Edits to a minibinder against a pyridoxamine 5'-phosphate oxidase domain protein

The target was a pyridoxamine 5'-phosphate oxidase N-terminal domain-containing protein from Pseudonocardiaceae.

Target sequence: MGLSEATGRAIEILRANRYTALATQDAGGPWVAVVGHIAMAPDKLYFVSRHVSRHGTAVRAEPRVAGVIYDSTVELDKADGIQFAGLCRETEANDALLRRFLDRAADQLADSVEEELAAFHANDEFRLYEITVTTAYVLDQQAWAEEGIDSREDVDVATLFAAVESDFAA

Starting binder sequence: MTEYGLRYHLFKALRKVKKIAKESGSPIQMFAYKIAKQAVKKNPKEESLEAVKKFLDSGDYSEDSFVALAEEVAENAAQ

Predicted structure:
Amino acid sequence: MGLSEATGRAIEILRANRYTALATQDAGGPWVAVVGHIAMAPDKLYFVSRHVSRHGTAVRAEPRVAGVIYDSTVELDKADGIQFAGLCRETEANDALLRRFLDRAADQLADSVEEELAAFHANDEFRLYEITVTTAYVLDQQAWAEEGIDSREDVDVATLFAAVESDFAA
Amino acid sequence: MTEYGLRYHLFKALRKVKKIAKESGSPIQMFAYKIAKQAVKKNPKEESLEAVKKFLDSGDYSEDSFVALAEEVAENAAQ
Repeated sequence: MGLSEATGRAIEILRANRYTALATQDAGGPWVAVVGHIAMAPDKLYFVSRHVSRHGTAVRAEPRVAGVIYDSTVELDKADGIQFAGLCRETEANDALLRRFLDRAADQLADSVEEELAAFHANDEFRLYEITVTTAYVLDQQAWAEEGIDSREDVDVATLFAAVESDFAA
Repeated sequence: MTEYGLRYHLFKALRKVKKIAKESGSPIQMFAYKIAKQAVKKNPKEESLEAVKKFLDSGDYSEDSFVALAEEVAENAAQ
């Protein structure tokens, strides 16, 4: 089972970039917020936000979300990004899941997972959110470069997340 | 190892180093840890992960051992 070139590019983008620009919708219209994501196989992105945030409030009523993950610092001829759609929800209390999230955020943490877990619980404003990614795409770079056609290539979501999941095995 | 995986494992190992330094109460150990962390953040290397693991396995957590670790990790990051 071969890895498509598009899925390979998505893997590298997800490995290199920590933030999702997440689009939500409420009665005031579309809203975009930057969230720090942690990927978990087979199809999940997790992030922490305050439950009173506009995006946290919005997903309660409308769980359909979209997002993009990209490197804004690359030169134009290397520009690309994962565009995705999914369903976002506030997770129920689950210390095992929260510990896994905190463990994977290791390069961002100053303290032990247990200290961070205690801090999370001490501040009643934070919640863990789960995005189930249903579809994902990257830019069709050849069509853009050669024909000026702004089209996307499908990414195999399960393959993408499985590849990134393997980075935590060791 | 991918850079993504290397950062994950290296920072996970460095949390153990921080815990040792914090429990010792030694300002020298804590400073050495911070130098190592900054170097790893700038330029993670597999050699640094090996050095941190060897340090942790050694059981020798003297101030001299901490300084030696920080120097090795910083030297690795400079390459």

All structures were predicted, and every effect on binding was judged from those models rather than measured.

The first mutant combined the binder edits G5->R and E46->K. G5, in helix 1, only grazed target D167, and E46, in helix 3, had no steady contact with the target. The mutant underperformed the starting design in silico. It had no reliable binding pose, so neither the added bulk at position 5 nor the distant charge reversal could be singled out.

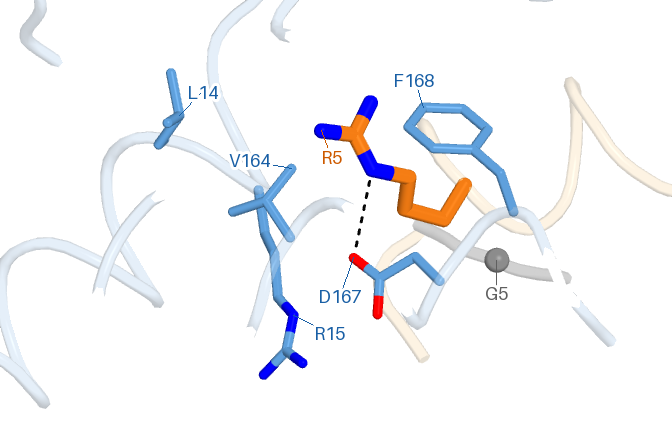
G5->R near target R15, V164, D167 and F168, with the old side chain in gray, the new one in orange and target residues in blue. Each close-up shows one of several predicted models, with close polar atoms joined by dashes; the description keeps to bonds found in a majority of the models.

The second mutant carried T2->S, Y8->F, K12->L and K18->Y. T2, in the N-terminal loop, hydrogen-bonded to target D167. In helix 1, Y8 hydrogen-bonded to target D103 and packed against D103, R104 and F168, while K12 formed a salt bridge with the same D103. K18 paired with target D111 and bonded to the A110 backbone. The modelled interface deteriorated, and the binder could not be placed with confidence. Removing the tyrosine hydroxyl and both lysine charges probably left this acidic surface short of partners.

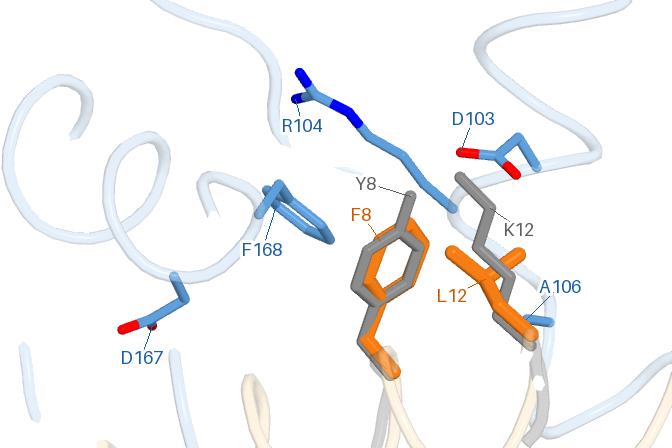
Y8->F and K12->L overlaid on the earlier design's pose, near target D103, R104 and F168.

The edits G5->R and K19->L came next, both in helix 1. G5 lay at the edge of target D167, and K19 made no lasting target contact. This pair underperformed the incumbent, still the starting design, in silico. No dependable pose emerged, and the few original contacts did not explain why.

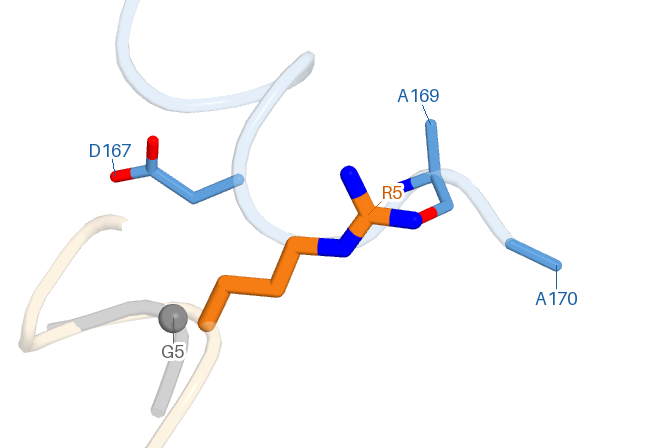
G5->R beside target D167, A169 and A170.

Another mutant joined Y8->L with R15->G. Binder Y8 lay against target D103, R104 and F168, and binder R15 formed a salt bridge with D103 and packed against target A106. In the model the interface deteriorated, leaving no well-defined complex. Neither replacement could offer D103 a polar side chain, and glycine may also have loosened the helix.

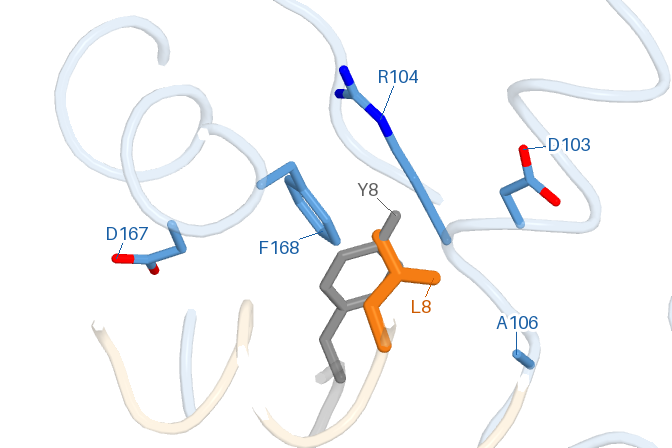
Y8->L near target D103, R104 and F168.

Y8->D and K12->H altered the binder's hydrogen bond and lysine salt bridge to target D103. The incumbent outperformed this mutant in silico. Its placement was uncertain, plausibly because aspartate brought a negative charge near D103, while the shorter, mostly neutral histidine was a poor substitute for lysine.

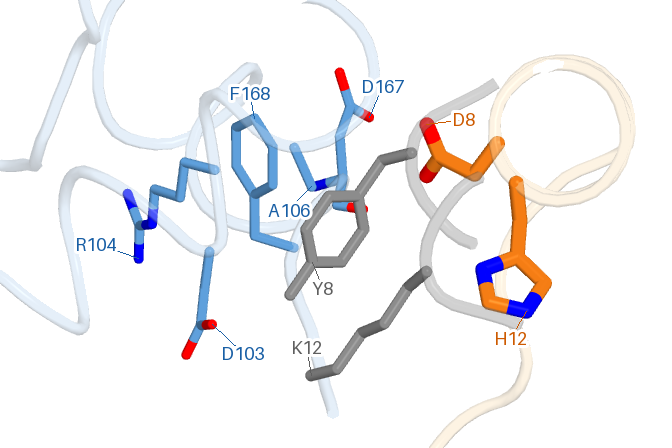
Y8->D and K12->H near target D103, R104 and A106.

T2->N was then paired with Y8->K. The threonine had bonded to target D167, and the tyrosine had spanned target D103, R104 and F168. The modelled interface deteriorated, with no trustworthy pose. Lysine could in principle pair with D103, but it lacked a ring for packing and may have been repelled by R104.

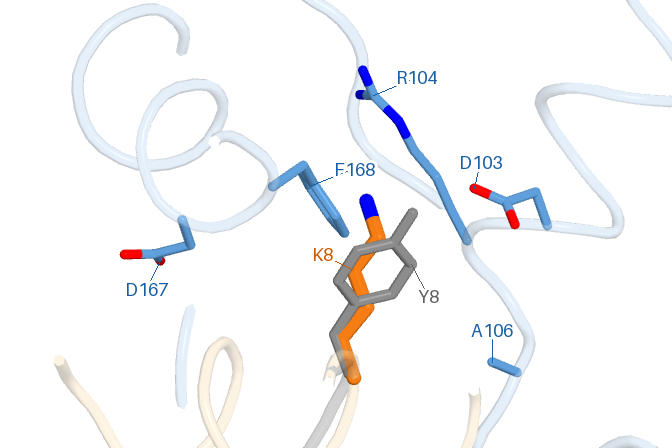
Y8->K overlaid on the earlier design's pose, near target D103, R104 and F168.

The next mutant contained Y8->F and H9->E. Y8 hydrogen-bonded to target D103, and its helix neighbor H9 bonded to the backbone of target D167 and rested against A170. The combination underperformed in silico and gave no confident placement. Phenylalanine kept the ring without the hydroxyl, and glutamate added negative charge near the target's acidic C-terminal end. Either could have been responsible.

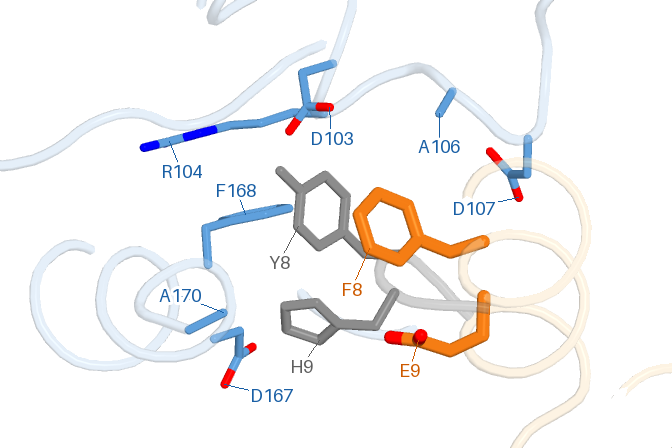
Y8->F and H9->E near target D103, D167, F168 and A170.

Y8->V and K18->L changed separate parts of helix 1. Y8 contacted target D103, R104 and F168, whereas K18 engaged target D111 and the A110 backbone. Here too the modelled interface deteriorated, and the pose was unresolved. Valine was probably too short to replace the ring, and leucine could not reproduce the lysine's polar bonds.

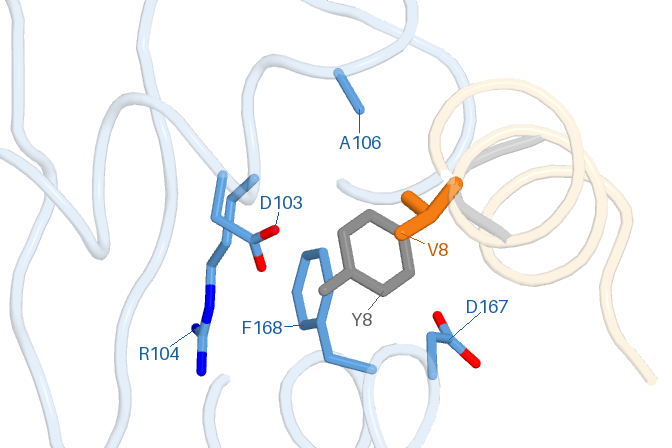
Y8->V overlaid on the earlier design's pose, near target D103, R104 and F168.

A further mutant combined T2->G, G5->M, F11->K and K12->D. T2 bonded to target D167 and G5 brushed it. F11 packed against target A106 and D107, and K12 paired with D103. The mutant underperformed the incumbent in silico, without a credible pose. Likely contributors were the lost aromatic packing and an aspartate facing D103, although the edits could not be separated.

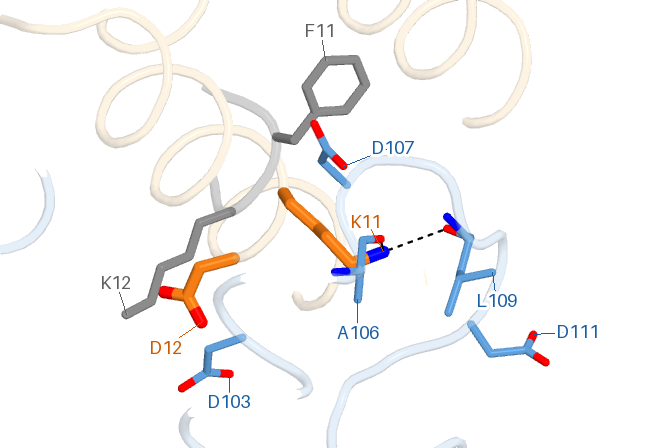
F11->K and K12->D near target D103, A106 and D107.

Y4->H, G5->R, K19->L and K42->R were introduced together. Y4, in helix 1, packed against target R15, V164, D167 and F168, and G5 barely reached D167. Neither K19 nor K42, in helix 2, had a steady target contact. The modelled interface improved, and this mutant became the incumbent with all four edits. H4 gave up target V164, kept the other packing and gained a hydrogen bond to D167. R5 lay against D167 and bonded to the backbone of target S166, D167, A169 and A170, while L19 and R42 made no steady contact. Arginine's long, donor-rich side chain seemed suited to the carbonyls exposed at the end of the target helix. Since G5->R with K19->L had underperformed, the gain apparently required Y4->H, K42->R or both. Histidine was the likelier partner, being adjacent and at the interface.

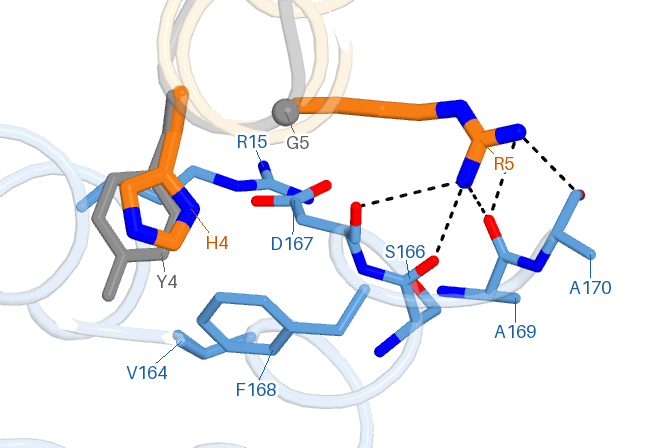
Y4->H and G5->R with target R15, V164 and S166 through A170.

The new incumbent received R5->D, Y8->I, K12->A and K22->I. R5 bonded to the target's C-terminal backbone, Y8 and K12 engaged target D103, and K22, further along helix 1, formed a salt bridge with target E115. The modelled interface deteriorated sharply, and no reliable pose remained. The edits removed hydrogen-bond donors and positive charge along the helix, probably undoing its match to the acidic target.

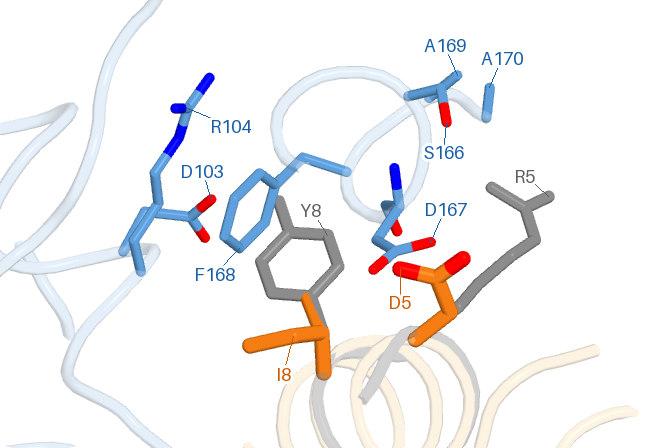
R5->D and Y8->I overlaid on the earlier design's pose, near target D103, R104 and S166 through A170.

R5->L and F11->L replaced the binder arginine that bonded to the backbone of target S166, D167, A169 and A170, and the ring that rested on target A106 and D107. This mutant underperformed by a wide margin in silico and could not be confidently positioned. Leucine has no side-chain donor for backbone carbonyls, and at position 11 it may have offered too little packing surface.

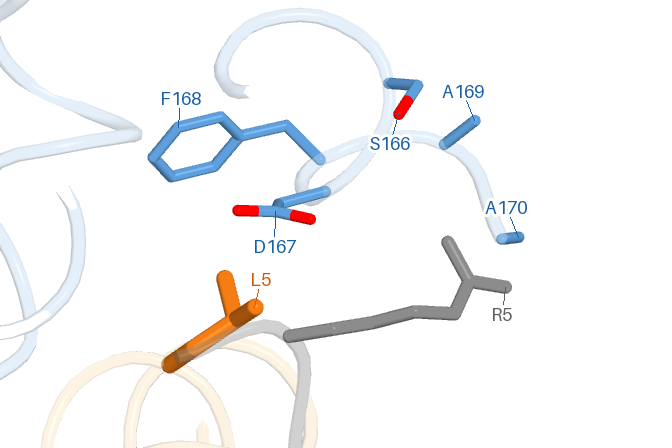
R5->L beside target S166 through A170.

The edits Q29->K and K37->Y both fell in helix 2. Q29 had no steady target contact, and K37 only skimmed target L109. The modelled interface improved greatly, and both edits were carried forward. K29 still made no steady contact and Y37 only grazed target A110, so direct contacts did not explain the gain. Elsewhere, binder R7 acquired a salt bridge with target D107. Binder R15 lost its salt bridge to target D103 but gained bonds to the backbone of L102 and L109, and R5 lost its bond to target S166. The edits may have acted indirectly, by changing how helix 1 sat against the target loop.

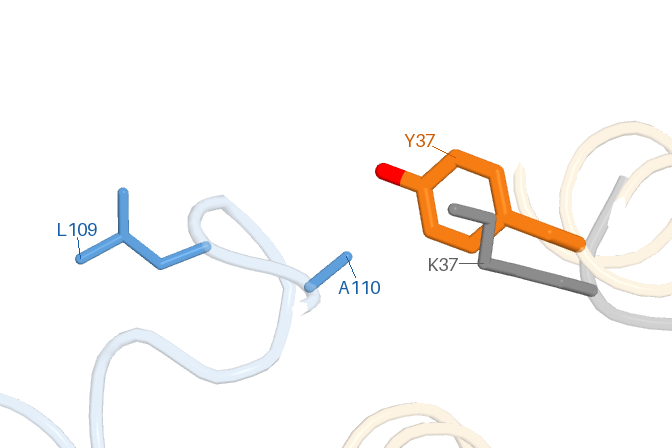
K37->Y near target L109 and A110.

L10->V and K41->R followed. L10, in helix 1, had no steady target contact, and K41, in helix 2, lightly touched target D107. The mutant outperformed the incumbent in silico and replaced it. V10 also lacked steady contact, while R41 hydrogen-bonded to the backbone of target D107 despite approaching the like-charged target R18. Arginine's longer reach may have outweighed that repulsion, though an effect of V10 on the binder's own packing could not be excluded.

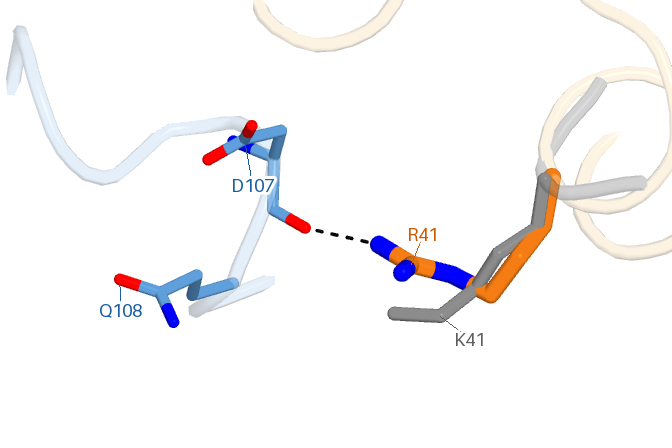
K41->R beside target D107 and Q108.

R5->M, R7->F, K18->R and Y33->H were then applied. R5 bonded to the backbone of target D167, A169 and A170, and R7 paired with target D107 while lying close to target R18. Binder K18 packed against target A110 and paired with D111, and Y33, in helix 2, grazed A110. The modelled interface deteriorated markedly, leaving the pose uncertain. Losing the polar bonds of both arginines was a plausible cause, and any relief from repulsion by target R18 did not compensate.

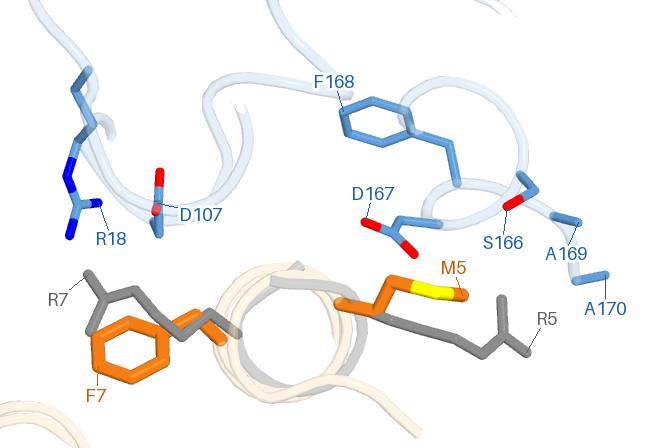
R5->M and R7->F overlaid on the earlier design's pose, near target R18, D107 and S166 through A170.

The best design carried Y4->H, G5->R, L10->V, K19->L, Q29->K, K37->Y, K41->R and K42->R. It far outperformed the starting design in silico, and its interface was predicted with confidence.

Final binder sequence: MTEHRLRYHVFKALRKVKLIAKESGSPIKMFAYKIAYQAVRRNPKEESLEAVKKFLDSGDYSEDSFVALAEEVAENAAQ

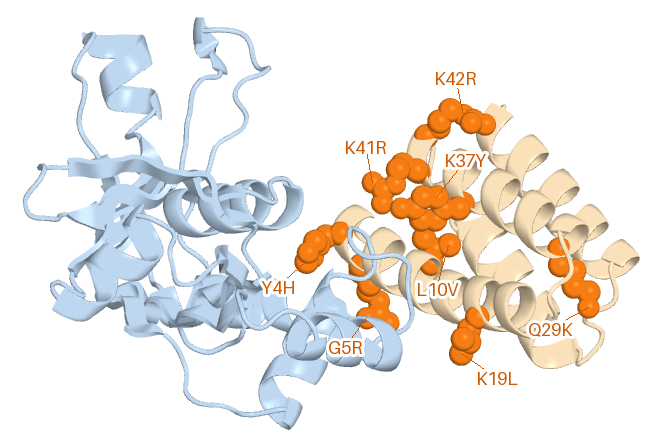
The whole final complex, with the target in pale blue, the binder in pale orange and side chains that differ from the start as orange spheres.

Overall, the predictions favored a helix presenting positive charges and hydrogen-bond donors to the target's acidic side chains and exposed backbone, supported by aromatic packing. At the target's C-terminal end, they favored binder H4 together with R5, flanked by T2 and H9. In the center, binder Y8 supplied a hydroxyl for target D103 and a ring for R104 and F168, K12 paired with D103, and F11 covered A106 and D107. Binder R7 and R41 held target D107, binder R15 bonded to the backbone of target L102, D103, L109 and D111, and binder K18 and K22 met target D111, with K22 also reaching E115. The models also favored K29 with Y37, despite little direct contact.

The predictions disfavored mutants that replaced binder Y8, F11 or K12, exchanged R5 for an acidic or nonpolar residue, placed acids near target D103 or D167, or stripped charge from helix 1's contact face. Because every mutant contained several edits, these preferences applied to combinations, and no single position was tested alone.